# Side-chain substitutions in an antibody Fv directed at BH3262

The target is the BH3262 protein of Halalkalibacterium halodurans: MLNNTHKLGLLKDLLQGQDADQYMTLDQARQIDELTLAMMNDPNLSADVQATLESIQSKLEHNTSPFLASDVEQWLSELDHQ

The starting binder is an antibody Fv with heavy and light variable domains: VH: EVQLVESGGGLVKPGGSLKLSCTASGFTFSNNRMSWVRQTPEKRLEWVAFISAGGSEKYYPDTVKGRFTISRDNAENTLYLQMSSLKSEDTAIYYCARSQNLSFDYWGLGTTLTVSS VL: DIQMTQSPSSLSASLGGRVTITCKASQDIDGFLAWYQHKPGKGPRLLIHYADTLQPGIPSRFSGSGSGRDYSFSISNLEPEDVATYYCLQKAKGKSFGAGTKLELK

Computed backbone of the complex, before any changes:
Amino acid sequence: MLNNTHKLGLLKDLLQGQDADQYMTLDQARQIDELTLAMMNDPNLSADVQATLESIQSKLEHNTSPFLASDVEQWLSELDHQ
Amino acid sequence: EVQLVESGGGLVKPGGSLKLSCTASGFTFSNNRMSWVRQTPEKRLEWVAFISAGGSEKYYPDTVKGRFTISRDNAENTLYLQMSSLKSEDTAIYYCARSQNLSFDYWGLGTTLTVSS
Amino acid sequence: DIQMTQSPSSLSASLGGRVTITCKASQDIDGFLAWYQHKPGKGPRLLIHYADTLQPGIPSRFSGSGSGRDYSFSISNLEPEDVATYYCLQKAKGKSFGAGTKLELK
Repeated sequence: MLNNTHKLGLLKDLLQGQDADQYMTLDQARQIDELTLAMMNDPNLSADVQATLESIQSKLEHNTSPFLASDVEQWLSELDHQ
Repeated sequence: EVQLVESGGGLVKPGGSLKLSCTASGFTFSNNRMSWVRQTPEKRLEWVAFISAGGSEKYYPDTVKGRFTISRDNAENTLYLQMSSLKSEDTAIYYCARSQNLSFDYWGLGTTLTVSS
Repeated sequence: DIQMTQSPSSLSASLGGRVTITCKASQDIDGFLAWYQHKPGKGPRLLIHYADTLQPGIPSRFSGSGSGRDYSFSISNLEPEDVATYYCLQKAKGKSFGAGTKLELK
């Protein structure tokens, strides 16, 4: 199982792909959902990262159309400060 | 072993209020998104509320927005649905559901709300 | 809003037989679809998610397929415990269930 540093890198890559695309595939949505859930299982996860993961999950849960570029930019900024 | 147990249903007059509860066990409740879904007397299923794992994000369809409030107590492994300004069309069996894999993977047995004059 | 048209509303089939239920979305949902079984007095049970992926513990006689707007769900080798109402759910935009299909055995 990948550690959280590797999972974070994968999440950033998936989000960066969403910033460039106007369409979210089923595989991308599944990967984001599964990856964020796995990261949230880490008991040492910082509160800031947890809040970002919850925001991503909530947007995905509500609408699996392409993420807004502003949301992606905000999330990437928040994840980079870790 | 995932278990979700709803309670708090009953008979309420139009305009009334009622709070539903759902107790969770068999998984880490605080890490999981949760929803309420209802089944109408016509056997239709309708999603009615969503809450994020930490409780900071909440969503509702227009049919209940402003009247229903979802909340959670992660220390008590309990999900809530506060319902107010109840209408006859809110009559339903209310299910607590865990949101995973872009679906609802576990559901409770339901608790029944009847709104009747 | 994405509307799901589920067909048929009810059906009757023989033990050991095969049935197929369909859901059609009002717009493309790109595989963001799940199938549920619901029996009276119990909560719905997730059978298939991502249109064709069997939930762990669900028998392989249940299957799903489809793309775009058109999705199908099948049960082969019908057993008495399959008597239930079946629903599709789309999660591409919001959350919409089909109206359900009541399955009975002859």

The site is mostly helical. It presents the acidic Asp33, Glu54 and Glu61 among nonpolar residues such as Leu26, Leu37 and Leu60, with His62 and Thr64 at the end of a helix and in the following loop. Antibody residues are labelled heavy or light and numbered sequentially along each chain; unlabelled residues belong to the target. All structures and binding effects here come from computation, not experiment. Each variant is compared with its parent, the best design up to that point.

## Heavy R33L, F50Y and F104R

Together, heavy R33L, F50Y and F104R give a predicted loss. In the parent, heavy Arg33 of CDR-H1 forms salt bridges with Asp33 and Glu61, whereas leucine only rests against Ser58 and Glu61. Heavy Tyr50 trades the phenylalanine's contacts with Ser58 and Glu61 for a hydrogen bond to His62, and heavy Arg104 newly reaches Leu37. These additions probably fail to repay the lost charge pairing, although the individual effects cannot be separated.

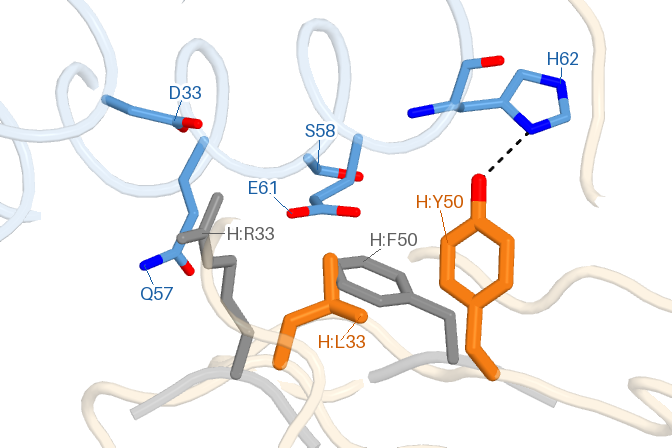
Heavy R33L and F50Y near Asp33, Gln57, Ser58, Glu61 and His62, with old side chains gray, new ones orange and target residues blue. Each close-up shows one of several predicted models, with close polar atoms joined by dashes; only those that persist from model to model count as bonds in the text.

## Heavy L102Y

With heavy L102Y in CDR-H3, computed binding goes down. The leucine lies against Ala29, Asp33 and Leu60, while the tyrosine keeps Ala29 but otherwise turns to Leu26 and Arg30. A long, flat ring may fit this spot less well than a compact aliphatic group.

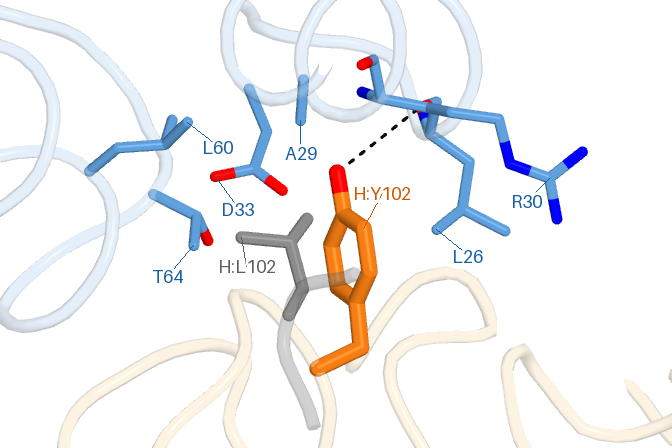
Heavy L102Y with Leu26, Ala29, Arg30, Asp33, Leu60 and Thr64.

## Heavy R33S and S52E, light G94S

The variant combining heavy R33S, heavy S52E and light G94S is a poorer predicted binder. Heavy Ser33 is too short and too neutral to replace the arginine's salt bridges. In CDR-H2, heavy Glu52 puts a negative charge beside Glu54, where serine offered a hydrogen bond, and light Ser94 lacks the glycine's backbone hydrogen bond to His62. Any of these could contribute, despite a new salt bridge from heavy Glu57 to Lys59.

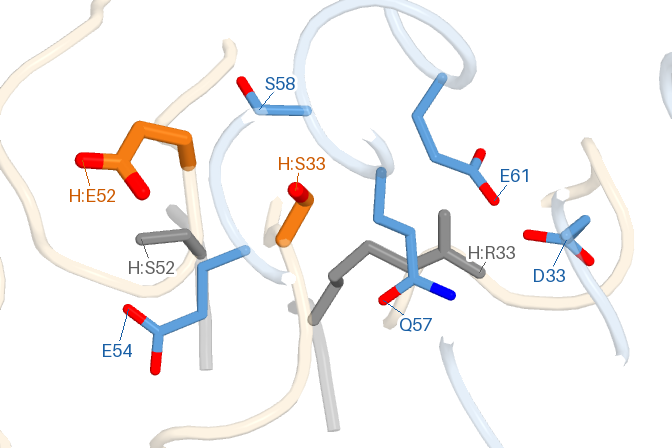
Heavy R33S and S52E with Asp33, Glu54, Gln57, Ser58 and Glu61.

## Heavy Q100R

Heavy Q100R improves the modelled interface and is carried forward. This CDR-H3 position touches Leu37 whether it holds glutamine or arginine. Nearby, heavy Asn101 settles against Asp33 and Leu60, while heavy Leu102 shifts from Ala29 and Leu60 to Leu26. The added positive charge may suit the acidic surface, but no new salt bridge appears to confirm this.

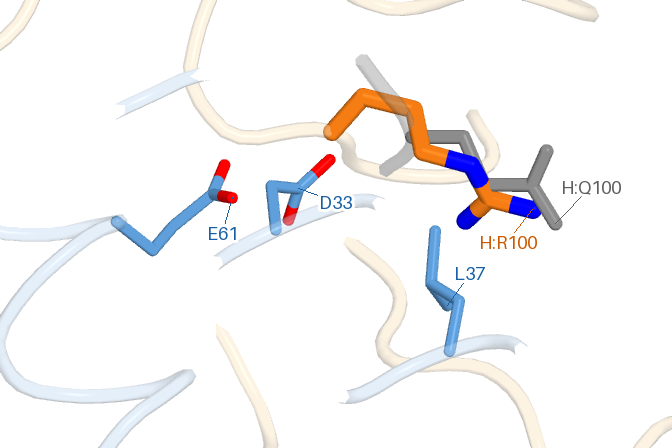
Heavy Q100R with Asp33, Leu37 and Glu61.

## Heavy N31T and R33Y, light Y50F

Heavy N31T and R33Y with light Y50F produce a large predicted loss. The complex can no longer be modelled reliably, so only the old contacts are informative. Heavy Asn31 hydrogen bonds to Asn41 and the Met40 backbone, heavy Arg33 pairs with Asp33 and Glu61, and light Tyr50 covers Leu26 and Arg30. Removing the arginine's charge is a plausible cause, though not an isolated one.

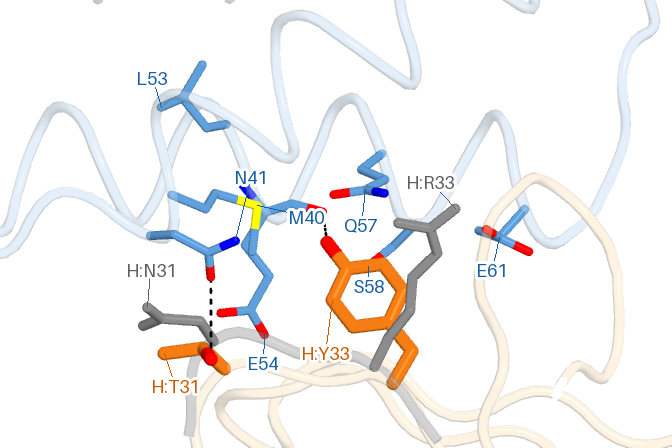
Heavy R33Y and N31T with Met40, Asn41, Leu53, Glu54, Gln57, Ser58 and Glu61.

## Heavy S52Y

Computed binding falls steeply with heavy S52Y, and the Fv has no dependable placement on the target. In this parent the serine only grazes Glu54 and Ser58, so lost contacts explain little. More likely, an aromatic ring is hard to accommodate where CDR-H2 approaches the helix.

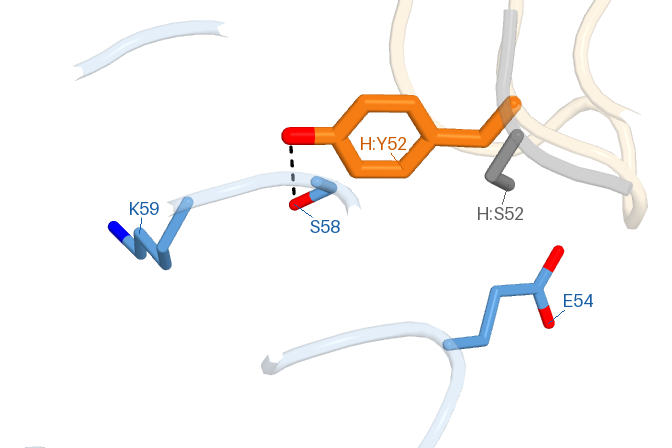
Heavy S52Y with Glu54, Ser58 and Lys59.

## Heavy R33L, G55W and N101Y

When heavy R33L, G55W and N101Y are combined, the modelled interface deteriorates. Heavy Leu33 meets Gln57 and Glu61 but cannot form salt bridges. The aromatic groups offer little in return: heavy Trp55 is as marginal to Glu54 as the glycine, and heavy Tyr101 merely brushes Asp33 and Glu61, giving up the asparagine's packing against Asp33 and Leu60.

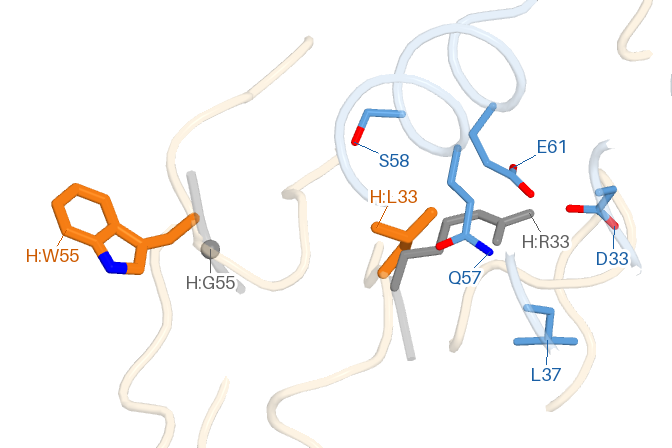
Heavy R33L and G55W with Asp33, Leu37, Gln57, Ser58 and Glu61.

## Light K91A

Light K91A, in CDR-L3, yields a predicted gain and joins heavy Q100R in the parent. The lysine's salt bridge to Glu61 disappears, and alanine makes only slight contact with Glu61 and Thr64. However, light Lys95 now pairs with Glu61, and heavy Leu102 packs against Leu60 and Glu61 as heavy Asn101 withdraws. Since heavy Arg33 also serves this glutamate, light Lys91 may have been a redundant charge that crowded its neighbours.

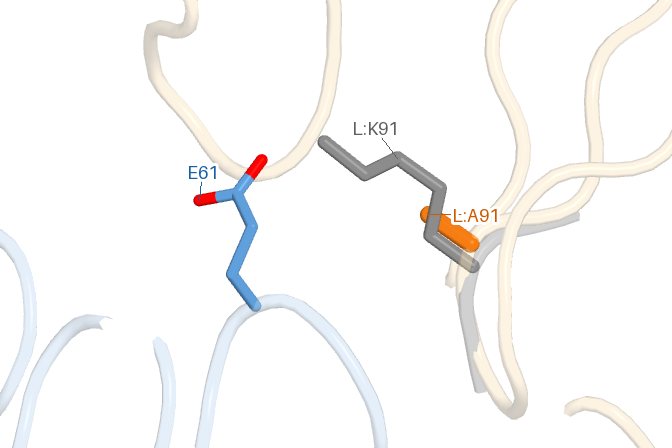
Light K91A beside Glu61.

## Heavy S52G and E57M, light F32L

A predicted loss follows from heavy S52G, heavy E57M and light F32L together. Heavy Gly52 has no hydroxyl to hydrogen bond with Glu54, and heavy Met57 lies against Glu54 and Ser58 in place of Ser55 and Ser58. In CDR-L1, light Leu32 retains Leu26 and Thr64 but misses Ala29, which the phenylalanine covers. The missing hydrogen bond and the smaller nonpolar surface are both possible causes.

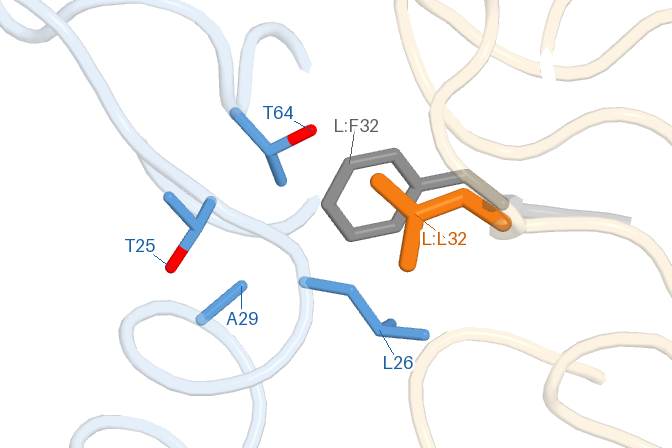
Light F32L with Thr25, Leu26, Ala29 and Thr64.

## Heavy A53P

Heavy A53P leaves computed binding essentially unchanged, and the parent is retained. Proline fits against Met40 and Glu54, which alanine hardly reaches. This CDR-H2 position seems to tolerate the ring, but the extra contact brings no evident benefit.

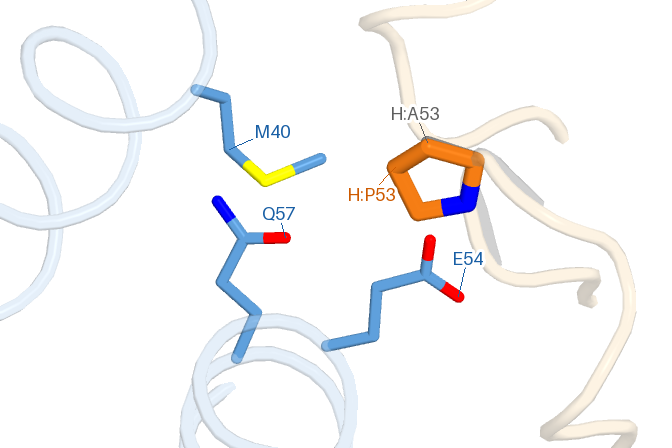
Heavy A53P with Met40, Glu54 and Gln57.

## Light Y50W

Light Y50W, in CDR-L2, makes a poorer predicted binder. Tryptophan covers Leu26 and Arg30 just as tyrosine does, so the larger ring finds no new partner. Packing against Glu61 passes from light Lys95 to heavy Arg33, but the contacts do not clearly explain the result.

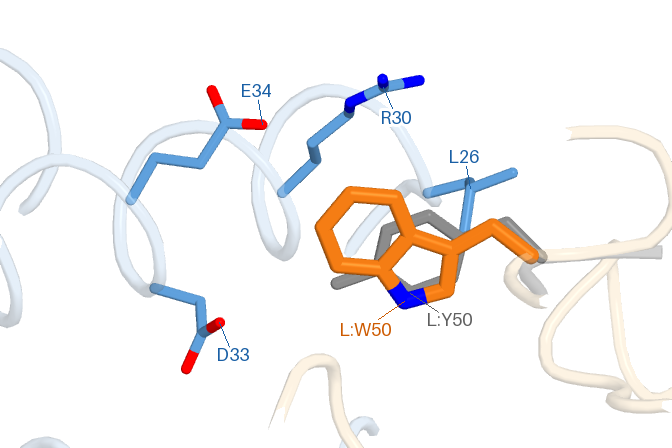
Light Y50W with Leu26, Arg30, Asp33 and Glu34.

## Heavy N101I

The modelled interface deteriorates sharply with heavy N101I. Whereas asparagine only skims Asp33, isoleucine presses against Asp33, Leu60 and Glu61. Heavy Leu102 loses Leu60 and Glu61, and light Lys95 loses its hydrogen bond to the Glu61 backbone. The branched nonpolar group appears to displace a useful neighbour and may shield carboxylates from water without offering them a polar partner.

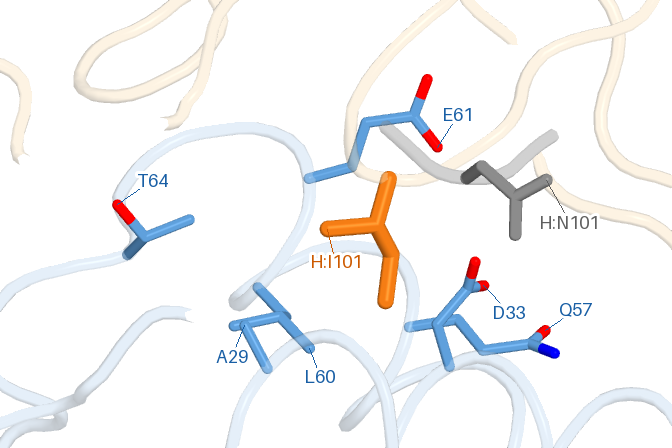
Heavy N101I, with the old binder superposed on the new pose, near Ala29, Asp33, Gln57, Leu60, Glu61 and Thr64.

## Light G31P, F32Y and A91P

Light G31P, F32Y and A91P jointly bring a large predicted loss. Light Pro31 gains contact with Leu26, and light Tyr32 keeps the ring's packing while adding a hydrogen bond to the Met24 backbone. Light Pro91 itself scarcely meets Glu61, but the backbone hydrogen bonds from light Ala92 to Thr64 and light Gly94 to His62 vanish. Proline restricts backbone geometry and may distort CDR-L3, though its effect is not tested alone.

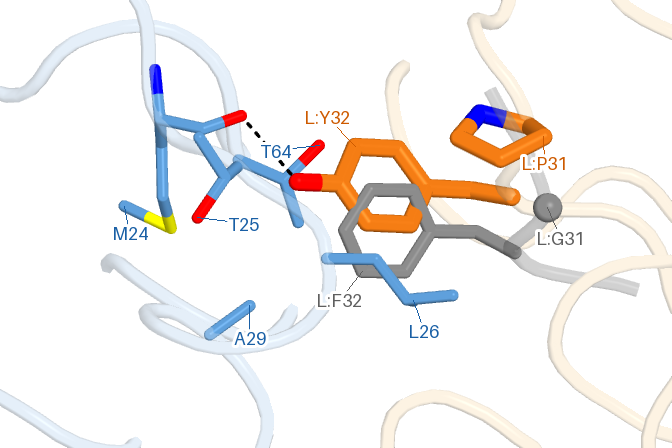
Light F32Y and G31P with Met24, Thr25, Leu26, Ala29 and Thr64.

## Heavy N31S, S99N and N101H

With heavy N31S, S99N and N101H, computed binding goes up, and all three enter the parent. Heavy Ser31 preserves the hydrogen bond to Asn41, and also lies against Met40 and bonds to its backbone. Heavy Asn99 reaches Glu61 with a hydrogen bond where the shorter serine makes little contact. Heavy His101, like the asparagine, stays at the fringe of Asp33. The new polar contacts offer a reasonable explanation, but the gain belongs to the combination.

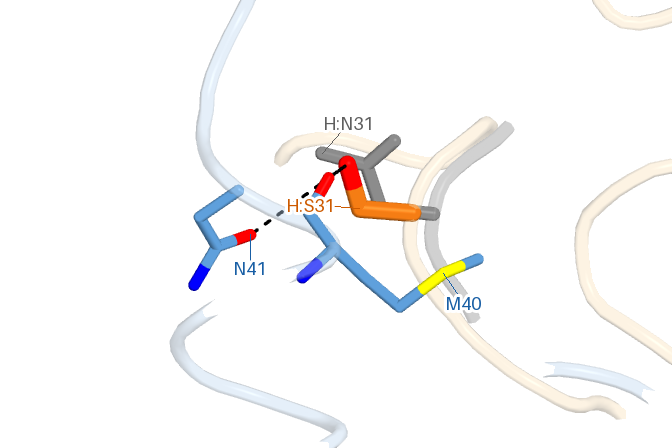
Heavy N31S with Met40 and Asn41.

## Heavy S52Y with heavy Ser31, Asn99 and His101

On this parent, heavy S52Y causes a large predicted loss. Tyrosine lies against Glu54 and Ser58 but lacks the serine's hydrogen bond to Glu54. Heavy Ser31 also loses its hold on Met40 and Asn41, although heavy Arg33 and His101 gain hydrogen bonds to Gln57 and Asp33, respectively. As with the earlier tyrosine here, bulk seems to disturb the fit, in this case beyond the substituted loop.

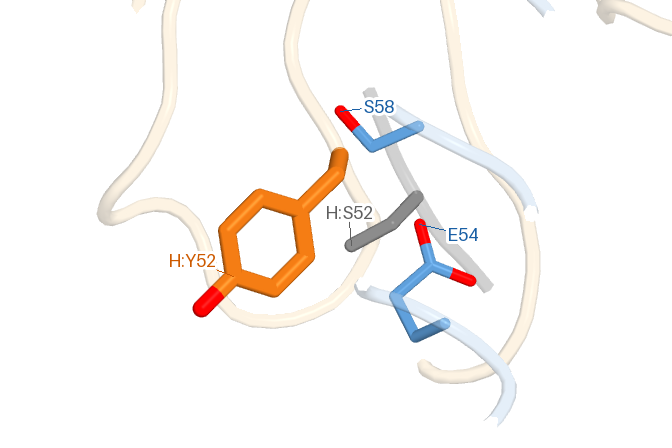
Heavy S52Y with Glu54 and Ser58.

## The resulting design

The best design carries heavy N31S, S99N, Q100R and N101H with light K91A. It is a far better predicted binder than the starting Fv, and its interface is modelled with confidence.

Its sequence is: VH: EVQLVESGGGLVKPGGSLKLSCTASGFTFSSNRMSWVRQTPEKRLEWVAFISAGGSEKYYPDTVKGRFTISRDNAENTLYLQMSSLKSEDTAIYYCARNRHLSFDYWGLGTTLTVSS VL: DIQMTQSPSSLSASLGGRVTITCKASQDIDGFLAWYQHKPGKGPRLLIHYADTLQPGIPSRFSGSGSGRDYSFSISNLEPEDVATYYCLQAAKGKSFGAGTKLELK

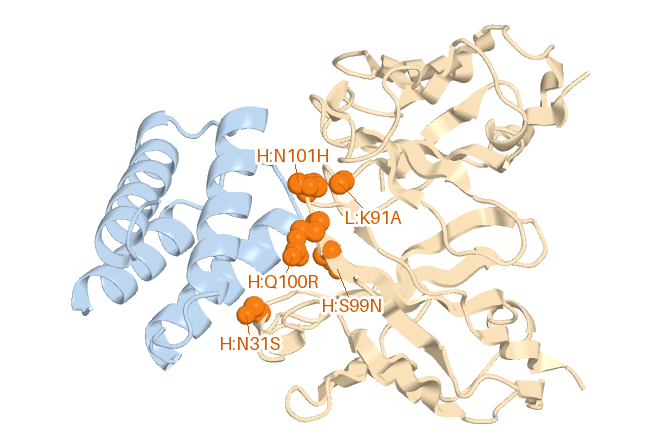
The whole final complex, with the target pale blue, the binder pale orange and side chains that differ from the start as orange spheres.

## What the predictions favor

The predictions favor well-placed positive and polar partners for the acidic residues. Heavy Arg33 spans Asp33 and Glu61, and every variant replacing it fares worse, though always alongside other substitutions. Light Lys95 and heavy Asn99 also engage Glu61, and arginine is preferred to glutamine at heavy 100. Charge is not welcome everywhere, since alanine outperforms lysine at light 91.

Small hydrogen-bonding side chains suit heavy 52, facing Glu54, and heavy 31, facing Met40 and Asn41. Packing comes from heavy Leu102 against Leu60, heavy Phe50 and Tyr59 around Ser58, and light Phe32 and Tyr50 over Leu26. The backbone at light Ala92 and Gly94 secures Thr64 and His62.

The models disfavor tyrosine at heavy 52 or 102, tryptophan at light 50 and isoleucine at heavy 101, where a polar residue making light contact suffices. Combined variants also argue, less firmly, against an acid or glycine at heavy 52 and against substitutions that disturb the CDR-L3 backbone.